Minibinder mutations against a MarR family regulator

The starting design was a 64-residue, three-helix minibinder modelled against a MarR family transcriptional regulator from Bacillales. All structures and outcomes described here are predictions, not experimental results.

Target: MLLLLNKQISSKFERCAGISASRLQLLCKLYQVEEISQTLLQKEVGIDGAAVTRHLKQLEATEMVTRRTKPEDNRVTLVSLTDYGRARIVIFKQERSQFVAQLLQSFDETQRNQLADMLQVMNSHISSMD

Starting binder: MSPFTRFFKDIMSDAKKEAKENGGDEREYQLVAALRFLQFLARLDLFDDDDDDDEFLRRLRRSQ

Folding the sequences together gives this model.
């Protein structure tokens, strides 16, 4: 949440990764489920409904997601990741993990734990400064 | 080059430039930038914590 409020880092991420933070939020939620209604998806990610509709149309156009009308109620749109979309998300997670592994490659497990501890302490101090 | 490598390099470069512009210590600016980068990376939640087996990232997410 706080990272999304930092427009500078979010803009840089979008430029480097080629995808906005809002679109990634939608993809993350879709990855966690087999299928979900568009209305519930909008509620769970907290993104404006018009923006969600625009993202889903673009993701559908690139075959990342599929949408279908619920058979019992044609006013309900159901959304799911395609097999292609799921594979792309897995690849992105693997790239993140590989980057972290490379970044920390000279540190052993003890050193990595110590670094995480120090960062946790620094984060708690920042939180108390509000 | 991975998008995360480009992202990290851009953040470190920007921190160096900010230190120069403000007359500050480059290492201190880069330390803060690295912290914000790691916090962003940890909060970039493509999956829940149980699906991610990178212990370092899991610990950072929990600290926020």
């Amino acid at each position: 949440m706080l990272l999304l409020l930092n427009k500078q880092i979010s803009s840089k991420f979008e430029r480097c990764a080629g995808i906005s933070a809002s679109r990634l939020q939608l993809l993350c939620k879709l990855y966690q489920v087999e299928e979900i209604s568009q209305t519930l998806l909008q509620k769970e990610v907290g993104i404006d409904g018009a923006a969600v509709t625009r993202h889903l149309k673009q993701l559908e156009a690139t075959e990342m997601v599929t949408r279908r009308t619920k058979p019992e109620d044609n006013r309900v749109t159901l959304v799911s990741l395609t097999d292609y979309g799921r594979a792309r998300i897995v690849i992105f997670k693997q790239e993140r993990s590989q980057f972290v592994a490379q970044l920390l490659q000279s540190f052993d497990e003890t050193q990595r734990n110590q670094l995480a501890d120090m960062l946790q302490v620094m984060n708690s101090h920042i939180s108390s400064m509000d | 080059m991975s998008p995360f490598t480009r992202f990290f390099k851009d953040i470190m470069s920007d921190a160096k430039k900010e230190a120069k512009e403000n007359g500050g210590d480059e290492r201190e600016y880069q330390l803060v930038a690295a912290l914000r980068f790691l916090q962003f990376l940890a909060r970039l939640d493509l999956f829940d914590d149980d699906d991610d087996d990178d212990e370092f990232l899991r610990r950072l997410r929990r600290s926020q």

The binder's first helix lay across target Phe13, Cys16 and Phe99, and its second reached target Ile9, Phe99 and Leu119. The following loop met target Leu24, Tyr31 and Phe92, while the third helix rested on target Val100, Leu104 and Ala116. Each mutant was made from the incumbent, the best design so far, and compared with it. Mutations always refer to the binder.

1. F37L and L46E changed a helix 2 ring that touched target Phe99 and a loop leucine that touched target Leu24 and Phe92. Computed binding went down. No reliable pose emerged, and either the lost ring or a charge on a nonpolar surface could have been responsible.

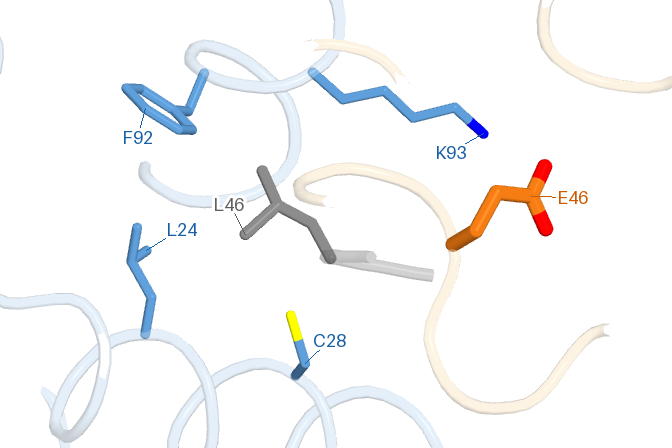
L46E overlaid on the incumbent's pose near target Leu24 and Phe92, with the old side chain gray, the new one orange and target residues blue. Throughout, dashed lines are the polar contacts of just the one model drawn; the text follows the consensus of the predictions, so the two can differ.

2. F4P replaced a helix 1 ring lying against target Phe92, Glu95, Arg96 and Phe99. Computed binding fell, and the binder's placement became uncertain. Proline probably both sacrificed aromatic packing and constrained the backbone.

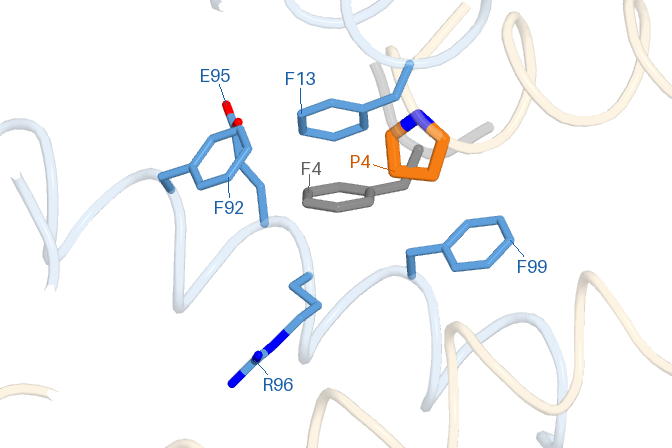
F4P overlaid on the incumbent's pose beside target Phe92, Arg96 and Phe99.

3. L46F and G47's introduction by F47G altered neighboring loop residues: the leucine had touched target Leu24 and Phe92, and the phenylalanine target Tyr31, Ile89 and Lys93. Computed binding went up, and this mutant became the incumbent. Binder Phe46 took over the old ring's partners and also met target Cys28 and Phe92, while backbone hydrogen bonds formed to target Gln32 and Arg96. Glycine may have let the loop seat the relocated ring, though neither mutation was tested alone.

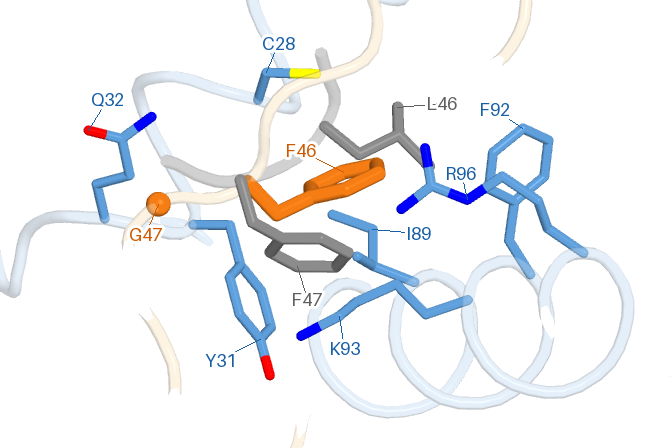
L46F and F47G among target Cys28, Tyr31, Ile89, Phe92 and Lys93.

4. F8N replaced a helix 1 ring touching target Phe99 and Leu103, and D45L a loop aspartate with a backbone hydrogen bond to target Gln32. Computed binding dropped sharply, leaving no dependable pose. Asparagine likely suited that oily patch poorly, but the loop mutation could also explain the loss.

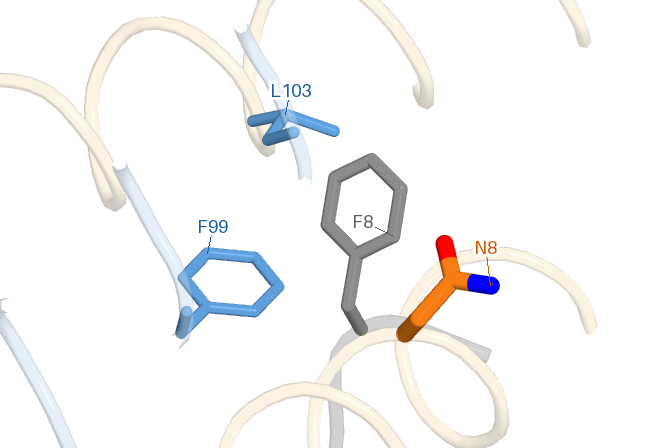
F8N overlaid on the incumbent's pose beside target Phe99 and Leu103.

5. D45E, F56I and R59H came together. Binder Asp45 had bonded to target Gln32; in helix 3, binder Phe56 had nestled among target Val100, Leu104 and Leu115, and binder Arg59 had formed a salt bridge with target Asp117. Computed binding went far down. The complex could not be placed reliably, so reduced packing, a lost charge pair and a disturbed loop all remained possible causes.

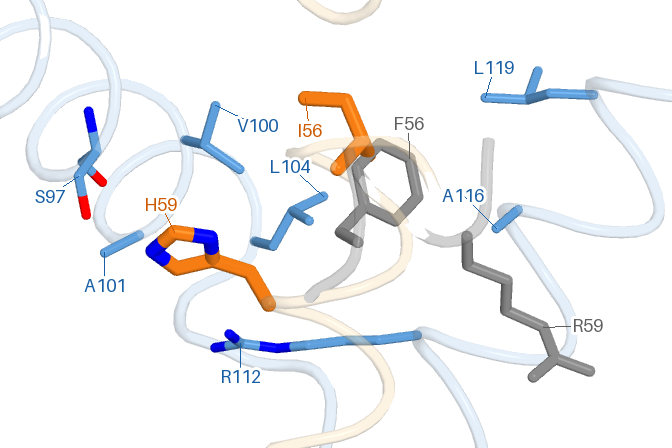
R59H and F56I overlaid on the incumbent's pose near target Val100, Leu104 and Ala116.

6. L35I and L41W changed two helix 2 leucines, the first against target Leu119 and Met122, the second against target Arg96 and Phe99. The pair lowered computed binding. Binder Ile35 kept the same partners, whereas binder Trp41 exchanged target Phe99 for Phe13 and Phe92. Binder Leu44 lost its contact with target Phe92, suggesting that the large indole crowded it.

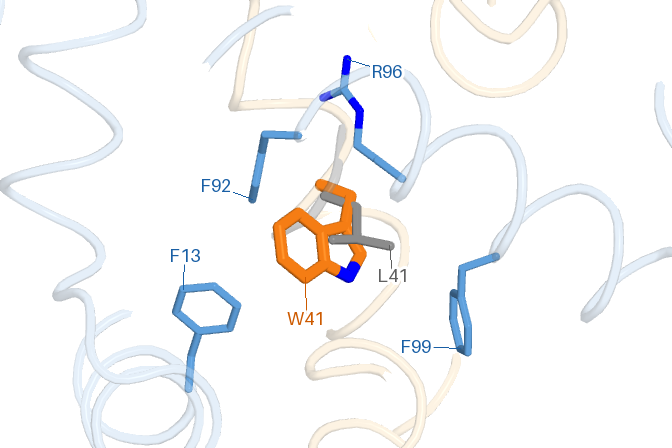
L41W among target Phe13, Phe92, Arg96 and Phe99.

7. D45I alone replaced the loop aspartate with the backbone hydrogen bond to target Gln32. Computed binding fell steeply, with no trustworthy pose. A backbone contact does not explain such sensitivity to the side chain. Aspartate may have supported the loop's shape, which would also fit the mutants carrying leucine or glutamate here.

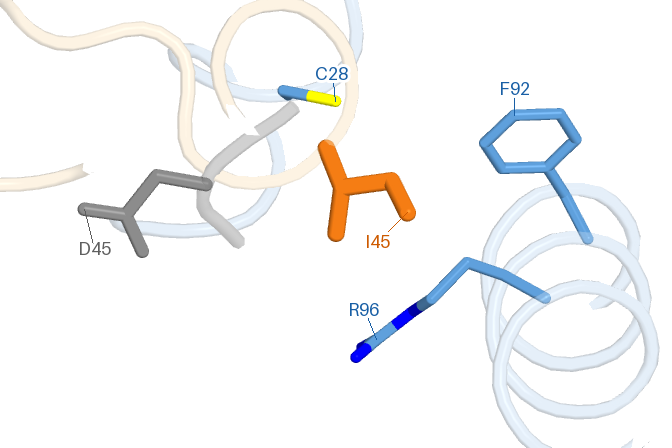
D45I with target Cys28, Phe92 and Arg96.

8. F4D, F56V and L60E changed residues that had rested on target Phe92 and Phe99, Val100 and Leu104, and Leu119 and Gln120, respectively. A large fall in computed binding followed, and the pose was unresolved. Two carboxylates and a smaller side chain probably stripped away hydrophobic packing, in unknown shares.

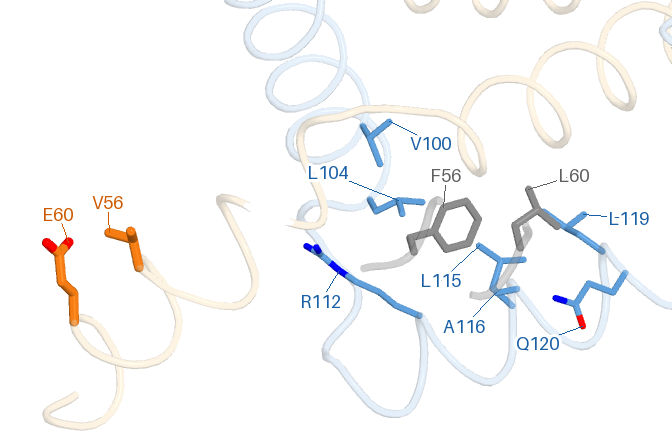
F56V and L60E overlaid on the incumbent's pose near target Val100, Leu104 and Leu119.

9. F40L shrank a helix 2 residue touching target Ile9, Ser10 and Phe13, while R59A removed the arginine paired with target Asp117. Computed binding went down markedly. The leucine only grazed target Ile9 and Ser10, and the alanine only grazed target Ala116. Both seemed too small to sustain the former interactions.

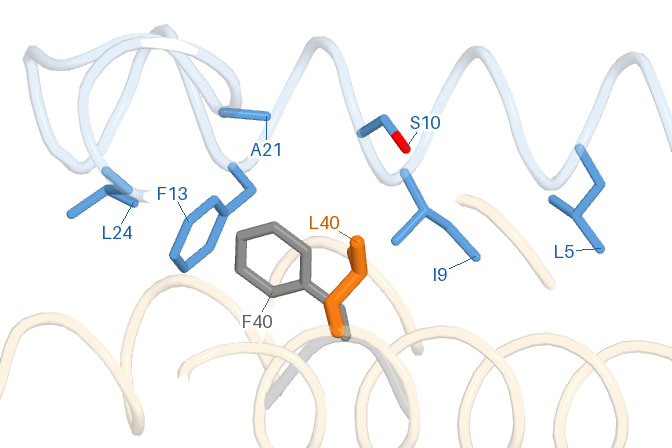
F40L beside target Ile9, Ser10 and Phe13.

10. F7Y added a hydroxyl to a helix 1 ring touching target Ile9, Lys12, Phe13 and Cys16, and L31I changed a helix 2 residue without lasting target contact. Computed binding held about level, and the incumbent stayed. The tyrosine kept those partners and hydrogen-bonded to the backbone of target Ile9, while the isoleucine brushed target Met122. The new bond may only have repaid the cost of taking the hydroxyl out of water.

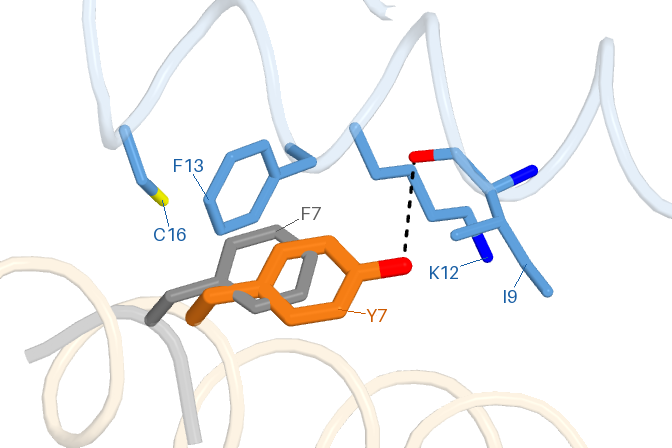
F7Y against target Ile9, Lys12, Phe13 and Cys16.

11. F46Y added a hydroxyl to the loop ring lying among target Cys28, Tyr31, Ile89, Phe92 and Lys93. Computed binding plunged, and no convincing pose remained. This pocket probably offered the hydroxyl too little room or no bonding partner.

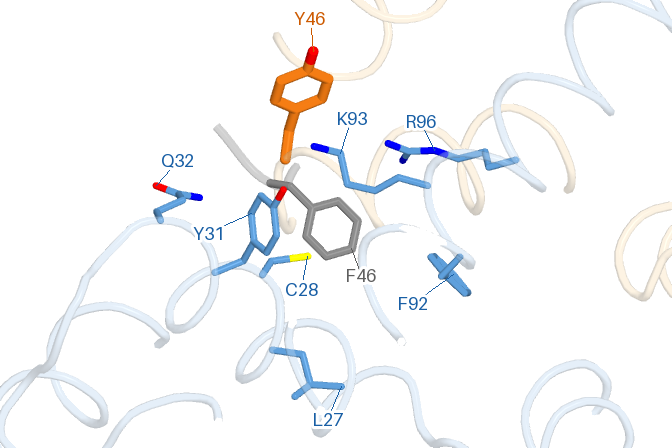
F46Y overlaid on the incumbent's pose near target Cys28, Tyr31 and Phe92.

12. F56Y and L60H altered helix 3, where the phenylalanine had touched target Val100, Leu104 and Leu115, and the leucine target Leu119 and Gln120. Computed binding went down heavily. The binder had no clear placement, plausibly because both mutations presented polar groups to a largely nonpolar surface.

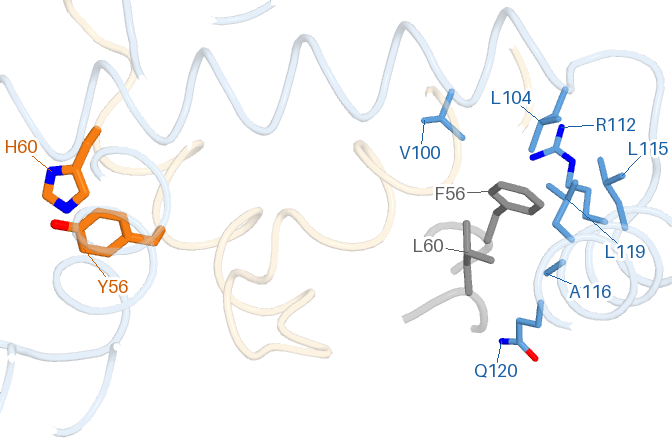
F56Y and L60H overlaid on the incumbent's pose near target Leu104, Leu115 and Leu119.

13. P3N, F4D and D14K all lay in helix 1. The proline had skimmed target Glu95, the phenylalanine had covered target Phe92 and Phe99, and the aspartate had paired with target Lys12. Computed binding was far lower, without a reliable pose. Loss of the ring and repulsion between lysines were both plausible causes.

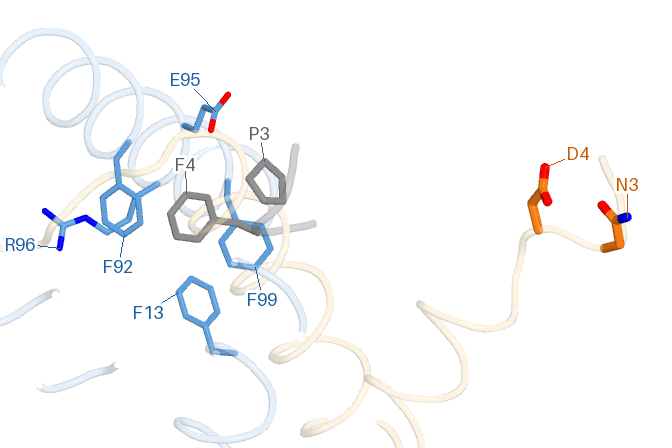
F4D and P3N overlaid on the incumbent's pose near target Phe92, Glu95 and Phe99.

14. F7A removed the helix 1 ring that touched target Ile9, Lys12, Phe13 and Cys16. Computed binding rose greatly, making this mutant the incumbent. The alanine still met target Phe13 and Cys16, and binder Pro3, Arg6 and Phe37 gained packing against target Ala17, Cys16 and Ile9, respectively, although some contact with target Gln120 was lost. A methyl group probably let the helix settle closer than either phenylalanine or tyrosine had allowed.

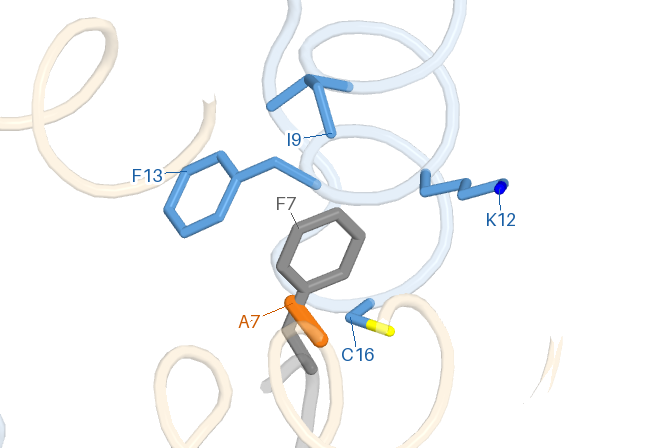
F7A against target Ile9, Lys12, Phe13 and Cys16.

15. F8T, Q39A and D53E changed one residue in each helix. These had touched target Phe99 and Leu103, target Asn123 and, faintly, target Ser97, respectively. Computed binding declined. The threonine scarcely reached target Phe99, the alanine had no regular partner, and the glutamate brushed target Arg96. Lost packing at binder positions 8 and 39 was the likely cost.

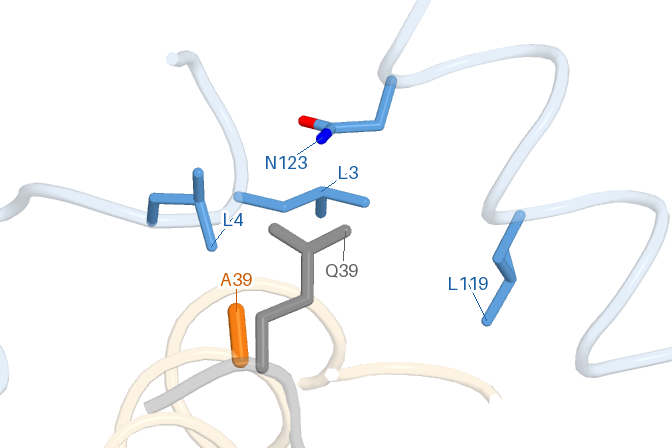
Q39A near target Leu119 and Asn123.

16. R43Y, G47F and S63R changed a helix 2 arginine without lasting target contact, a loop glycine grazing target Gln32, and a tail serine grazing target Gln120. Computed binding went down steeply, and the pose was uncertain. Those sparse contacts did not explain it, though a ring restored at binder position 47 may have competed with binder Phe46 for the same pocket.

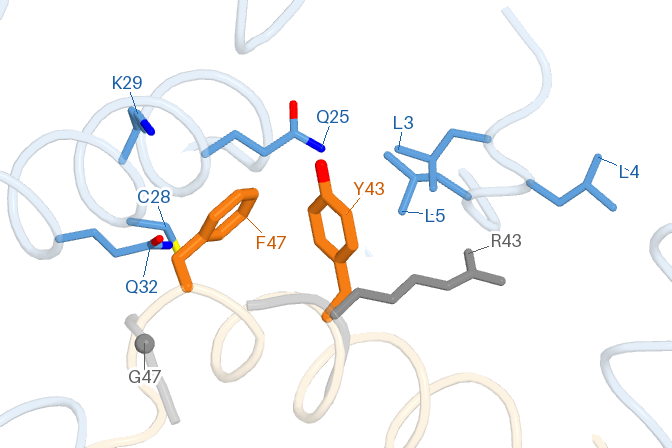
G47F and R43Y overlaid on the incumbent's pose near target Gln25, Cys28 and Gln32.

17. L44F enlarged a loop residue that touched target Leu24, Cys28 and Phe92 and made a backbone hydrogen bond to target Arg96. Computed binding was essentially unchanged, so the incumbent remained. The new residue kept that bond and reached target Ala21 and Gln25 but left Phe92, and binder Phe46 lost contact with target Arg96. Gains and losses apparently balanced.

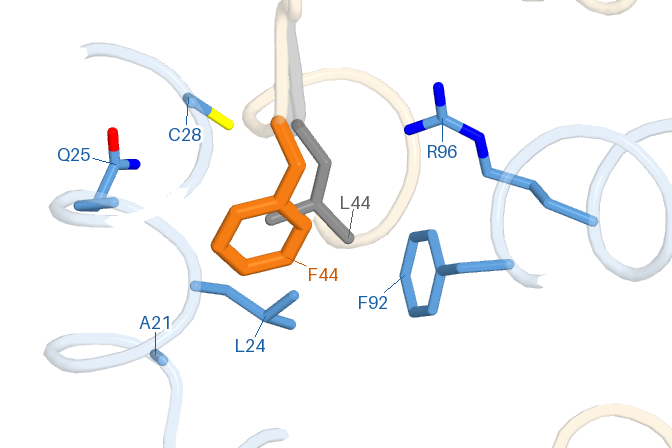
L44F among target Ala21, Leu24, Gln25 and Cys28.

18. L41I, L44F and D52P were combined. Binder Leu41 had touched target Arg96 and Phe99, binder Leu44 had touched target Leu24, Cys28 and Phe92, and binder Asp52 had no steady partner on the target. Computed binding went up, and the mutant became the incumbent. The isoleucine kept its predecessor's contacts, the phenylalanine again reached target Ala21 and Gln25, and the proline stayed off the target. Since L44F alone had been neutral, the gain presumably needed at least one of the others. The contacts did not show why, but proline may have steadied the start of helix 3.

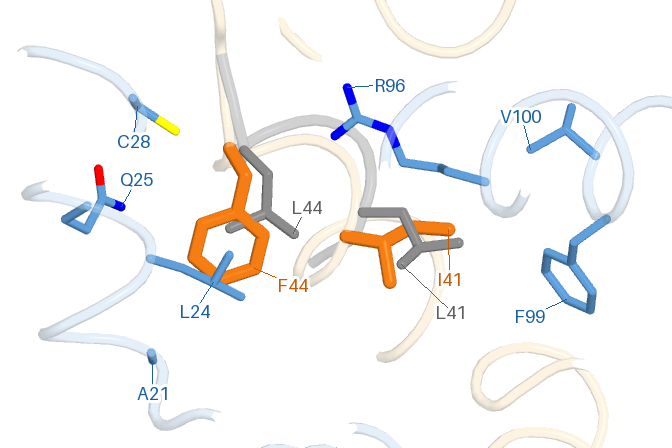
L44F and L41I near target Ala21, Leu24, Arg96 and Phe99.

The best design overall was mutant 18, carrying F7A, L41I, L44F, L46F, F47G and D52P. Its computed binding was far above that of the start, and its interface was predicted with confidence.

Final binder: MSPFTRAFKDIMSDAKKEAKENGGDEREYQLVAALRFLQFIARFDFGDDDDPDDEFLRRLRRSQ

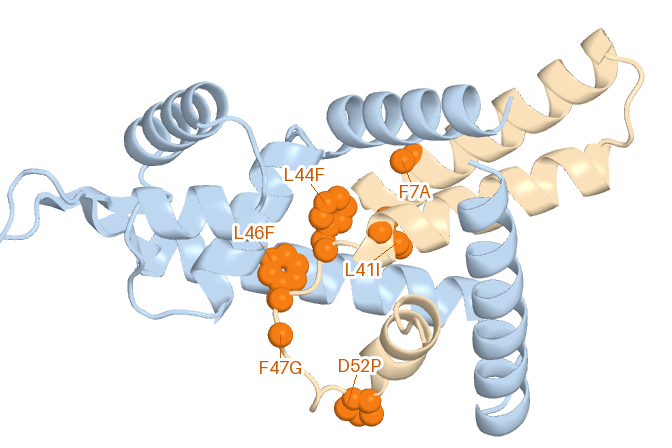
The final complex, with the target pale blue, the binder pale orange and side chains that differ from the start as orange spheres.

Against this target, the predictions favored a broad hydrophobic face. Phenylalanine suited binder positions 4 and 8 around target Phe99, position 40 against target Ile9 and Phe13, and position 46 between target Tyr31 and Phe92. Binder Phe56 and Leu60 covered the target surface from Val100 to Leu119. Single mutations supported the rings at 4 and 46, whereas the evidence for the others came from combined mutations.

The predictions also favored a small side chain at binder position 7, aspartate at 45, and glycine at 47 beside the ring at 46. Position 41 accommodated leucine or isoleucine, and position 44 leucine or phenylalanine, with the best design pairing Ile41 and Phe44 with Pro52. Salt bridges from binder Asp14 to target Lys12 and from binder Arg59 to target Asp117 persisted, though neither was tested alone. The changes to avoid were polar or smaller replacements at the hydrophobic anchors, even one added hydroxyl at position 46, a ring at position 7, and probably tryptophan at position 41.